The target is an XRE family transcriptional regulator from Burkholderiales, or possibly one domain of it. Its site for the nanobody studied here combines helices, their adjoining loops and the C-terminal tail.

Target sequence: MEYTPPSADDLQHLKIDLDYTGKQMAALACVGEQHWRKYTGGSDPKSMPYPNLFHLAAHLSLTPAELERIYRRMRTIGAELSDMPE

Starting nanobody sequence: DVQLVESGGGLVQPGGSLRLSCAASGRTFSSYTMGWFRQAPGKEREFIGAITRSGRNTSYALSEYGRFTISRDNSKNTLYLQMNSLRPEDTAVYYCAALRGYRWTYPSSYAYWGQGTLVTVSS

A model of the two together, with the target as the first chain:
Amino acid sequence: MEYTPPSADDLQHLKIDLDYTGKQMAALACVGEQHWRKYTGGSDPKSMPYPNLFHLAAHLSLTPAELERIYRRMRTIGAELSDMPE
Amino acid sequence: DVQLVESGGGLVQPGGSLRLSCAASGRTFSSYTMGWFRQAPGKEREFIGAITRSGRNTSYALSEYGRFTISRDNSKNTLYLQMNSLRPEDTAVYYCAALRGYRWTYPSSYAYWGQGTLVTVSS
Repeated sequence: MEYTPPSADDLQHLKIDLDYTGKQMAALACVGEQHWRKYTGGSDPKSMPYPNLFHLAAHLSLTPAELERIYRRMRTIGAELSDMPE
Repeated sequence: DVQLVESGGGLVQPGGSLRLSCAASGRTFSSYTMGWFRQAPGKEREFIGAITRSGRNTSYALSEYGRFTISRDNSKNTLYLQMNSLRPEDTAVYYCAALRGYRWTYPSSYAYWGQGTLVTVSS
């Protein structure tokens, strides 16, 4: 599968349209707020990696029950998850 | 604050269609991402879908893929849910809600709820 990242404008439009803070967008993308700013700011914004966009999209698309199925799979693989999303 | 009132529920035969409306009080409707939820007797409130302030971005539960469409008309302060190909399993009280948190598939992220409108799908 080939991946073309969303543009900085795409990400900024999403943030504005959702009315989320940069901190909240960063949490959805599983990055620090400083990294979020790098995806959306400046004259040379960084491209968002596929795993981060996947995390963001999953949390905008999947219900809590569906996400819990994924978390259970992660634990089966060996992860520990102590601060679960609401 | 926003006050929400759902309407358009009723009895419909399997395979039929129904459009629900959610009327909002106040000029702040256009400031909210909105969601539709439903609750069948004895079940937890279930996410149907959500729509952003401009209407440009939507999300739908996988169980509703292709059958339901969310839209909004900010000039009329109204949110809509078009439901097609209805099945008896769609029988529930349907709620509209306004988002305050940031996980728009989670009921706990919504601060303002309508009273609900009953949809019954039966022969």

All structures and outcomes here come from a prediction model, and no binding has been measured. Residues are numbered sequentially along each chain, without an antibody numbering scheme. The starting nanobody is the first running best.

What does phenylalanine in place of Asn57, in CDR2, do? The variant scores about level with the start and is not kept. Asparagine hydrogen-bonds to target Asp17, whereas the ring lies against His13, Leu14 and Asp17. Binder Arg56 also gains contact with target His13, while binder Tyr102 loses target Ala27. The gains and losses may simply cancel.

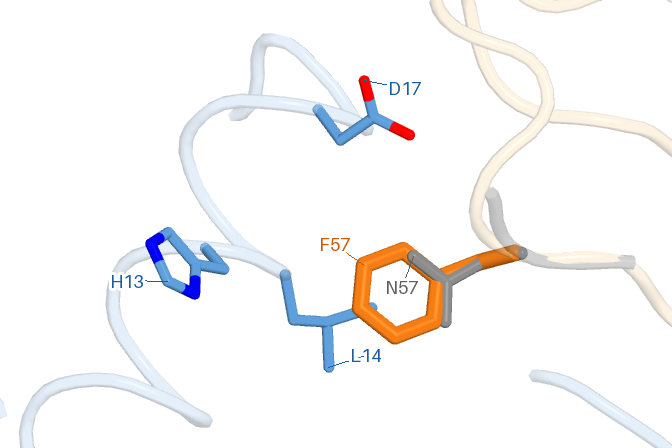
Phenylalanine (orange) in place of Asn57 (gray), with target His13, Leu14 and Asp17 (blue). In every panel, a dashed line is a polar contact in that particular model; the text counts only contacts that most of the models share.

How does alanine in place of Tyr106, in CDR3, fare? It comes out behind in the prediction. Tyrosine rests against target Pro64, Leu67 and Glu86, a surface that a methyl group probably cannot cover, and the model no longer places the nanobody reliably.

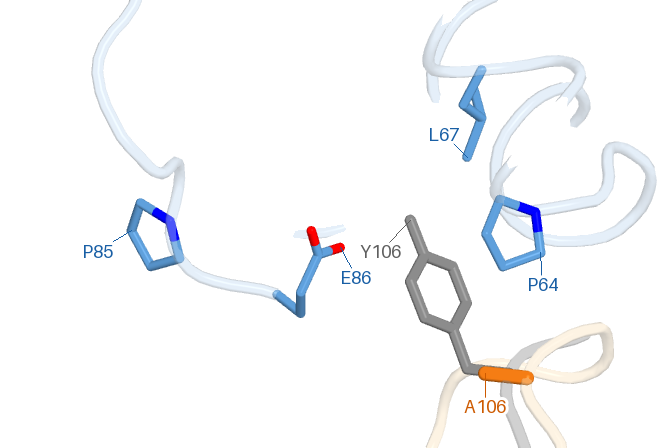
Alanine in place of Tyr106, with target Pro64, Leu67, Pro85 and Glu86.

What about leucine in place of Ser59, in CDR2, with histidine in place of Tyr102, in CDR3? The modelled interaction gets much weaker. Serine hydrogen-bonds to the backbone of target Leu60, and tyrosine spreads over target Tyr20, Gln24, Ala27 and Leu28. Leucine has no hydroxyl and histidine is a smaller ring, but the new arrangement is uncertain and either mutation could be responsible.

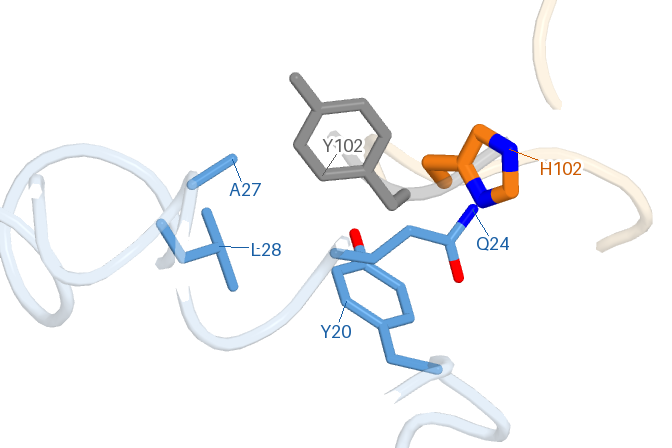
Histidine in place of Tyr102, with target Tyr20, Gln24, Ala27 and Leu28.

What follows from asparagine in place of Thr105, in CDR3? This variant scores far below the running best, with no dependable placement. Threonine both touches target Leu62 and hydrogen-bonds to its backbone. Asparagine can form hydrogen bonds too, but its polar atoms may sit too far out to make this one.

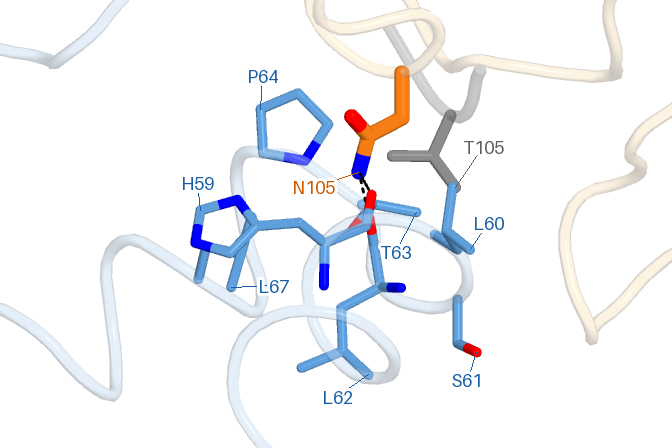
Asparagine in place of Thr105, with target His59 through Pro64 and Leu67.

Where does histidine in place of Thr52, in CDR2, rank? It falls far behind in the prediction. Threonine hydrogen-bonds to target Asp17 and nestles against Asp17 and Leu18. A ring may be too bulky here, though the model is too unsure of the complex to show it.

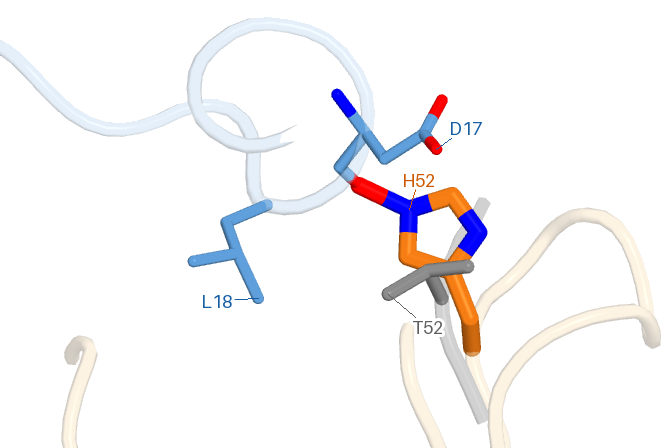
Histidine in place of Thr52, with target Asp17 and Leu18.

What happens with arginine in place of Ser59? The modelled interaction becomes much weaker, and its geometry is unresolved. Serine's short reach to the backbone of target Leu60 suggests that the chains lie close here, with little room for a long, charged side chain.

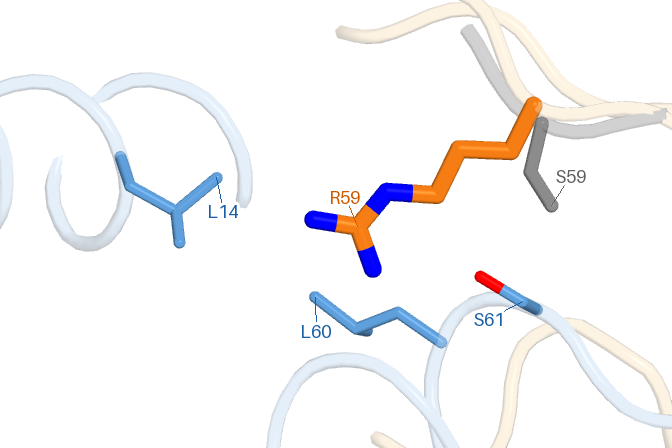
Arginine in place of Ser59, overlaid on the earlier design's pose, with target Leu14, Leu60 and Ser61.

How does leucine in place of Thr105 compare? It scores far below the running best and yields no trustworthy complex. Leucine lacks the hydroxyl that bonds to the backbone of target Leu62. Since polar asparagine also loses, the position seems to need threonine's compact shape and hydroxyl together.

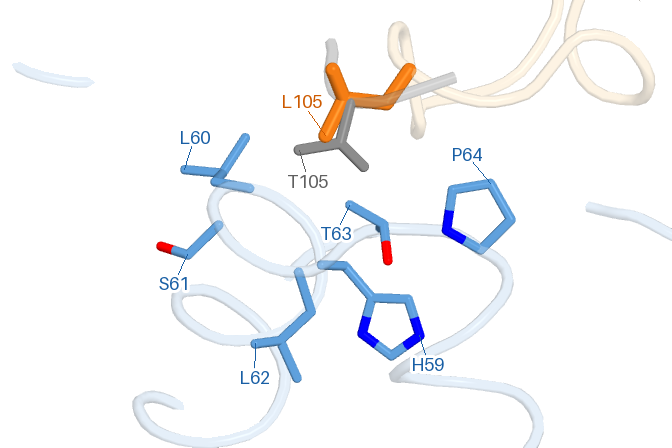
Leucine in place of Thr105, with target His59 through Pro64.

What if CDR3 carries methionine in place of Arg103 and valine in place of Tyr106? The pair comes out far behind in the prediction, with no settled docking. Arginine lies against target His59 and Pro85, and tyrosine against Pro64, Leu67 and Glu86. A charge and a ring disappear together, so their costs cannot be separated.

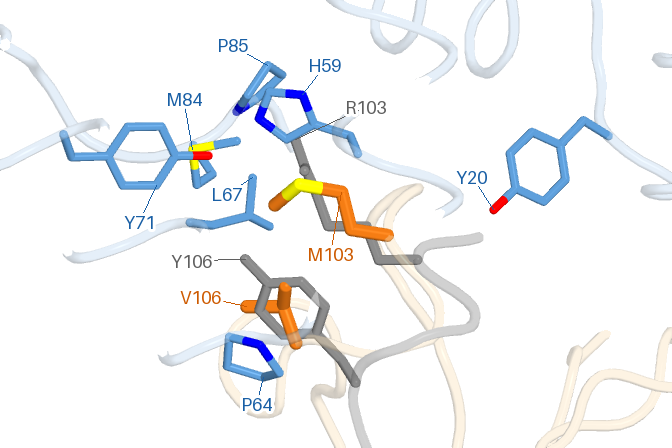
Methionine in place of Arg103 and valine in place of Tyr106, with target residues including His59, Pro64, Leu67 and Pro85.

And if CDR2 carries arginine in place of Ser54 and tyrosine in place of Ser59? The modelled interaction gets weaker. The serines hydrogen-bond to target Asp17 and the Leu60 backbone, respectively. Either larger residue might disrupt a close polar fit, but their own contacts cannot be assigned with confidence.

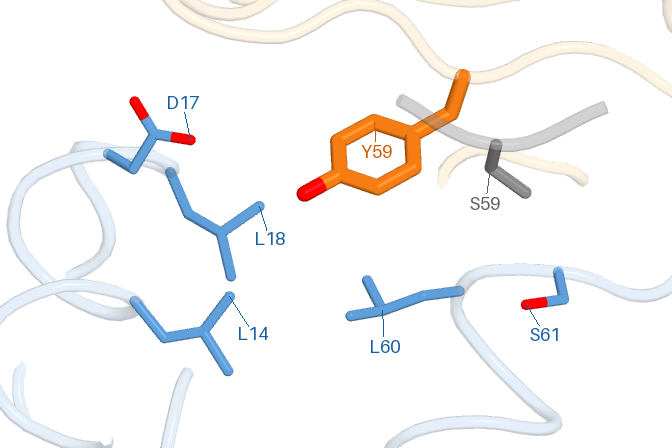
Tyrosine in place of Ser59, with target Leu14, Asp17, Leu18, Leu60 and Ser61.

What comes of tyrosine in place of Arg56 with phenylalanine in place of Asn57, both in CDR2? The variant scores far above the start and becomes the running best, carrying both mutations forward. Arginine only grazes target Asp17, whereas tyrosine settles against His13. Phenylalanine again trades a hydrogen bond for contact with target His13, Leu14 and Asp17, and binder Arg53 gains a backbone-to-backbone hydrogen bond with that aspartate.

Phenylalanine alone makes little difference, so adding tyrosine is what tips the balance. The two rings plausibly cover this helix better than one, although whether tyrosine would help on its own is untested.

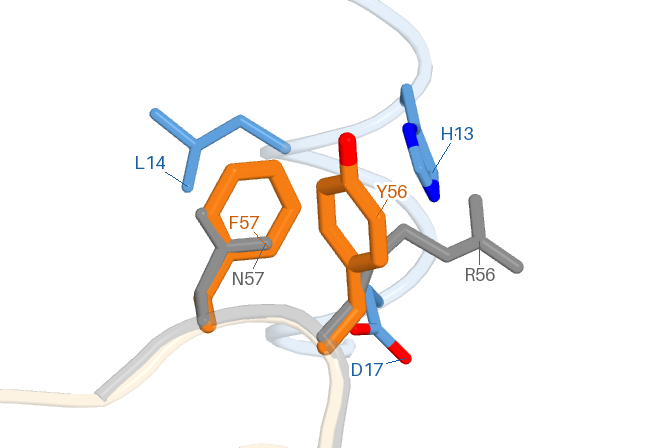
Tyrosine in place of Arg56 and phenylalanine in place of Asn57, with target His13, Leu14 and Asp17.

On this background, what do histidine in place of Thr52 and phenylalanine in place of Tyr102 do? They come out far behind in the prediction, leaving the placement in doubt. Threonine's bond to target Asp17 loses its hydroxyl, as does the ring covering target Tyr20, Gln24 and Leu28. Given its earlier result, histidine could explain the drop, so phenylalanine cannot be judged.

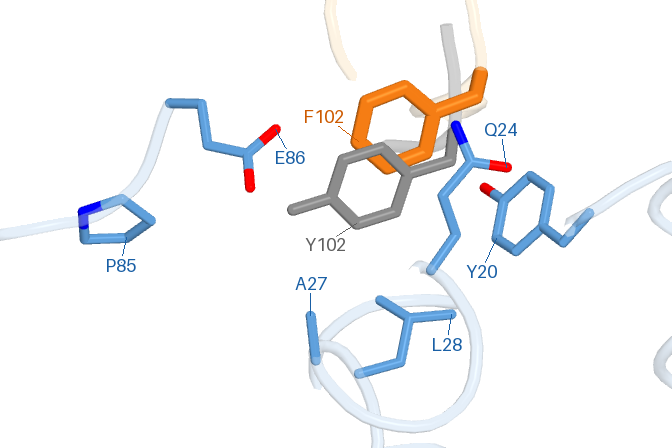
Phenylalanine in place of Tyr102, with target Tyr20, Gln24, Ala27, Leu28, Pro85 and Glu86.

How about alanine in place of Ser31, in CDR1, with glutamate in place of Gly101, in CDR3? The modelled interaction gets much weaker. The original residues only brush target Asp19 and Tyr20, respectively, and neither replacement makes a lasting contact. However, binder Arg53 loses its backbone bond with target Asp17, and binder Leu99 leaves target Tyr20. Direct contacts at the mutated positions do not explain the result, but a change in loop shape might.

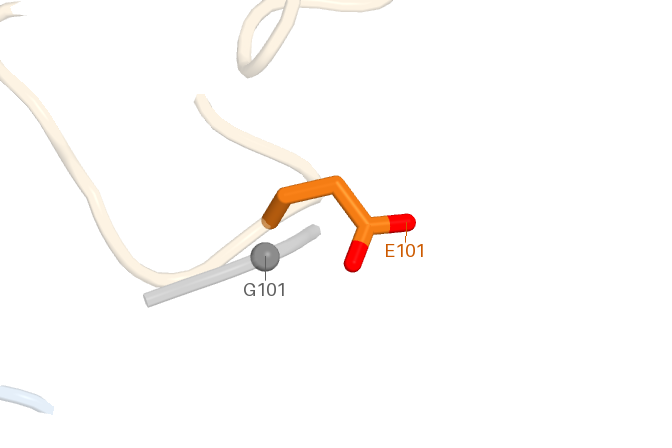
Glutamate in place of Gly101, with no target residue near enough to draw.

What is the effect of glutamate in place of Arg103? The variant scores far below the running best and has no reliable orientation. In the running best, arginine forms a salt bridge with target Glu86. Reversing the charge probably turns attraction to the acidic tail into repulsion.

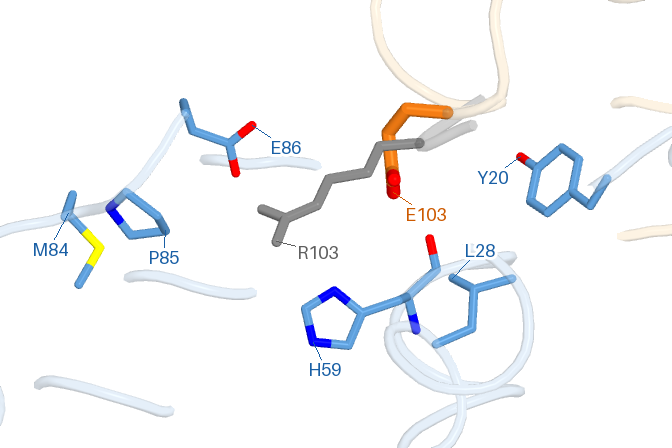
Glutamate in place of Arg103, with target residues including Met84, Pro85 and Glu86.

Where do isoleucine in place of Trp104 and glutamate in place of Tyr106, both in CDR3, leave the design? It lands far behind in the prediction. Tryptophan touches target Leu18 and Leu60 and bonds to the Leu60 backbone, while isoleucine keeps only the packing against Leu60. Glutamate retains target Pro64 but loses Leu67. Binder Phe57 also exchanges target His13 and Asp17 for Leu60, and the backbone of binder Tyr56 gains a bond to target Asp17. This variant cannot show which mutation is costly.

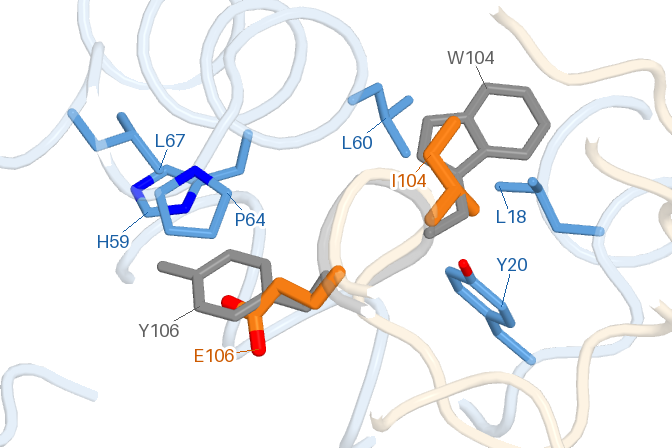
Isoleucine in place of Trp104 and glutamate in place of Tyr106, with target residues including Leu18, Leu60, Pro64 and Leu67.

What does glutamate in place of Tyr106 do alone? The modelled interaction is again much weaker, this time without a well-defined complex. Target Pro64 and Leu67 are nonpolar and presumably suit a ring better than a carboxylate. Alanine's earlier loss suggests that size matters as well as charge.

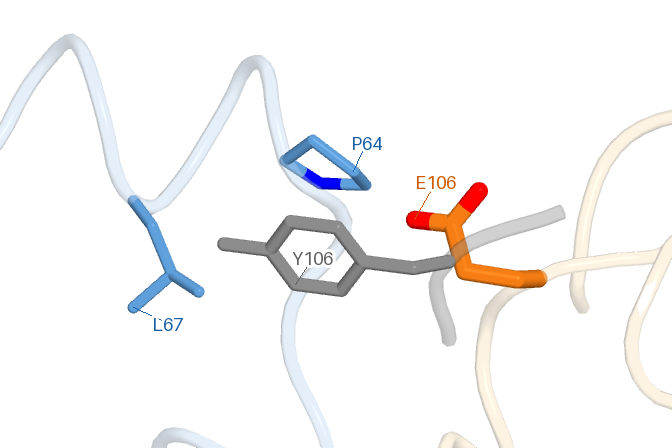
Glutamate in place of Tyr106, with target Pro64 and Leu67.

How does asparagine in place of Tyr102 fare? It scores far below the running best, and its contacts are uncertain. Tyrosine bonds through its backbone to target Tyr20 and covers Tyr20, Gln24 and Leu28. Asparagine has the same backbone, so the missing ring is the likelier cause.

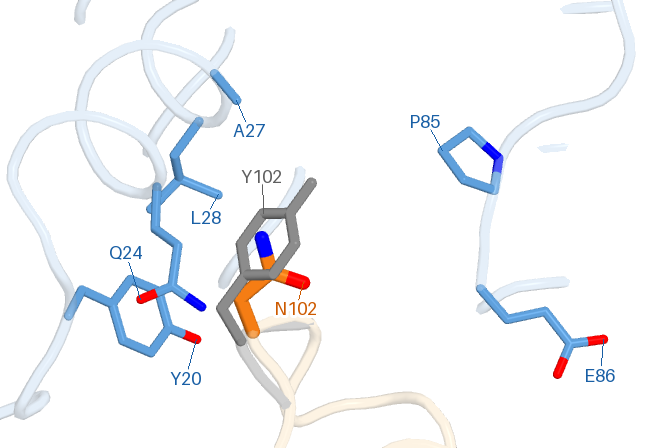
Asparagine in place of Tyr102, with target Tyr20, Gln24, Ala27, Leu28, Pro85 and Glu86.

What does isoleucine in place of Trp104 do alone? It comes out ahead in the prediction and joins the running best. Isoleucine stays against target Leu60, giving up tryptophan's hydrogen bond and its contact with Leu18, while binder Arg103 gains a hydrogen bond to the backbone of target Met84. The local contacts do not explain the gain, though a smaller side chain may let CDR3 sit better. The earlier pair's loss now points to glutamate at binder position 106.

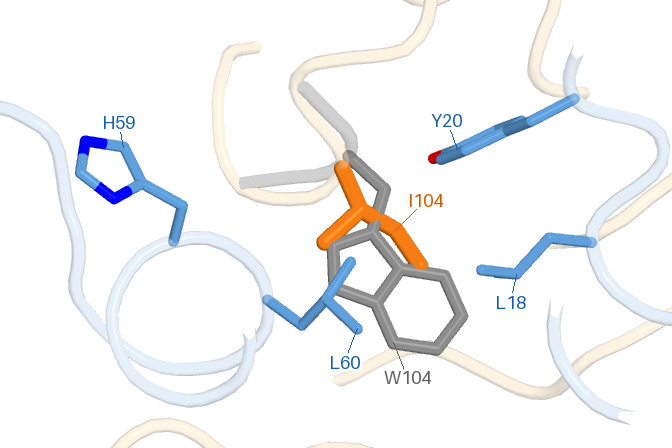
Isoleucine in place of Trp104, with target Leu18, Tyr20, His59 and Leu60.

What happens with arginine in place of Phe57? The modelled interaction gets much weaker, and no convincing arrangement emerges. Phenylalanine covers target His13, Leu14 and Asp17. Although arginine could in principle pair with the aspartate, it apparently reproduces neither the ring's packing nor the original asparagine's compact hydrogen bond.

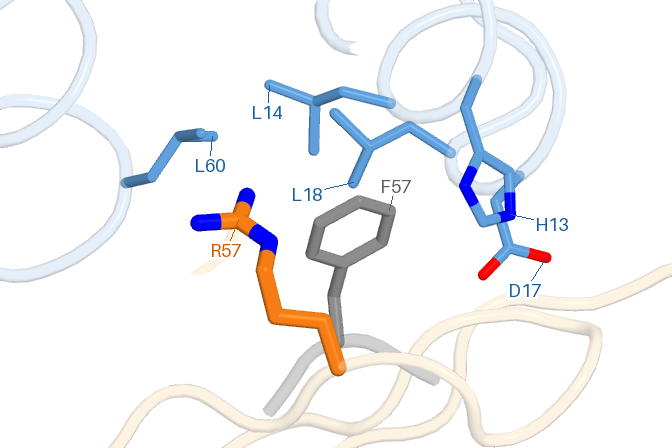
Arginine in place of Phe57, overlaid on the earlier design's pose, with target residues including His13, Leu14 and Asp17.

How does tyrosine in place of Arg103 compare? The variant scores far below the running best. Arginine's bond to the backbone of target Met84 gives way to packing against Pro85 and Glu86, and binder Leu99 loses target Tyr20. Packing on this acidic tail seems a poor substitute for a positively charged hydrogen-bond donor.

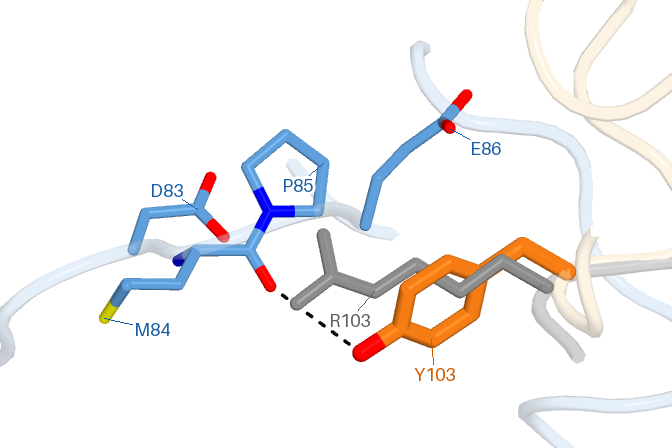
Tyrosine in place of Arg103, with target Asp83, Met84, Pro85 and Glu86.

The best design overall has tyrosine in place of Arg56, phenylalanine in place of Asn57 and isoleucine in place of Trp104. It comes out far ahead of the start in the prediction, with a confidently modelled interface.

Its sequence: DVQLVESGGGLVQPGGSLRLSCAASGRTFSSYTMGWFRQAPGKEREFIGAITRSGYFTSYALSEYGRFTISRDNSKNTLYLQMNSLRPEDTAVYYCAALRGYRITYPSSYAYWGQGTLVTVSS

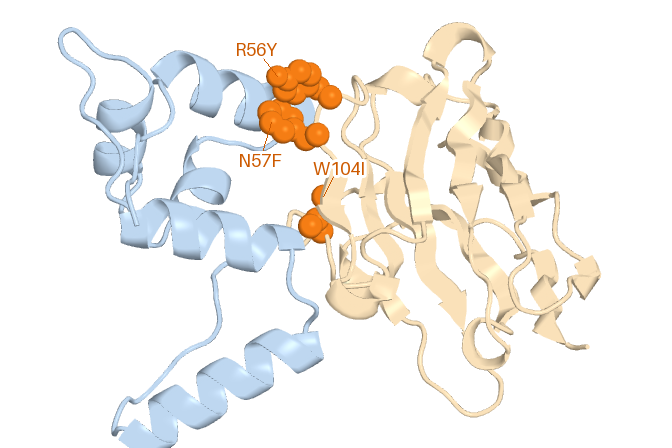
The whole final complex, with the target pale blue, the binder pale orange and side chains that differ from the start as orange spheres.

In the binder's CDR2, the predictions favor aromatic residues together at 56 and 57, over the target's His13 helix. Around them they favor small hydroxyl-bearing residues: Thr52 and, less directly tested, Ser54 for target Asp17, and Ser59 for the target's Leu60 backbone.

In CDR3, they favor tyrosine at 102 over target Tyr20, Gln24 and Leu28, and arginine at 103 beside the acidic tail. Isoleucine is preferred to tryptophan at 104 against target Leu60, threonine at 105 suits the target's Leu62 backbone, and tyrosine at 106 covers target Pro64 and Leu67.

The predictions argue against enlarging binder positions 52, 59 and 105, removing the rings at 102 and 106, and putting arginine at 57 or glutamate at 103 or 106. They also favor leaving binder Ser31 and Gly101 alone, since changing the pair is costly despite their slight contact with the target.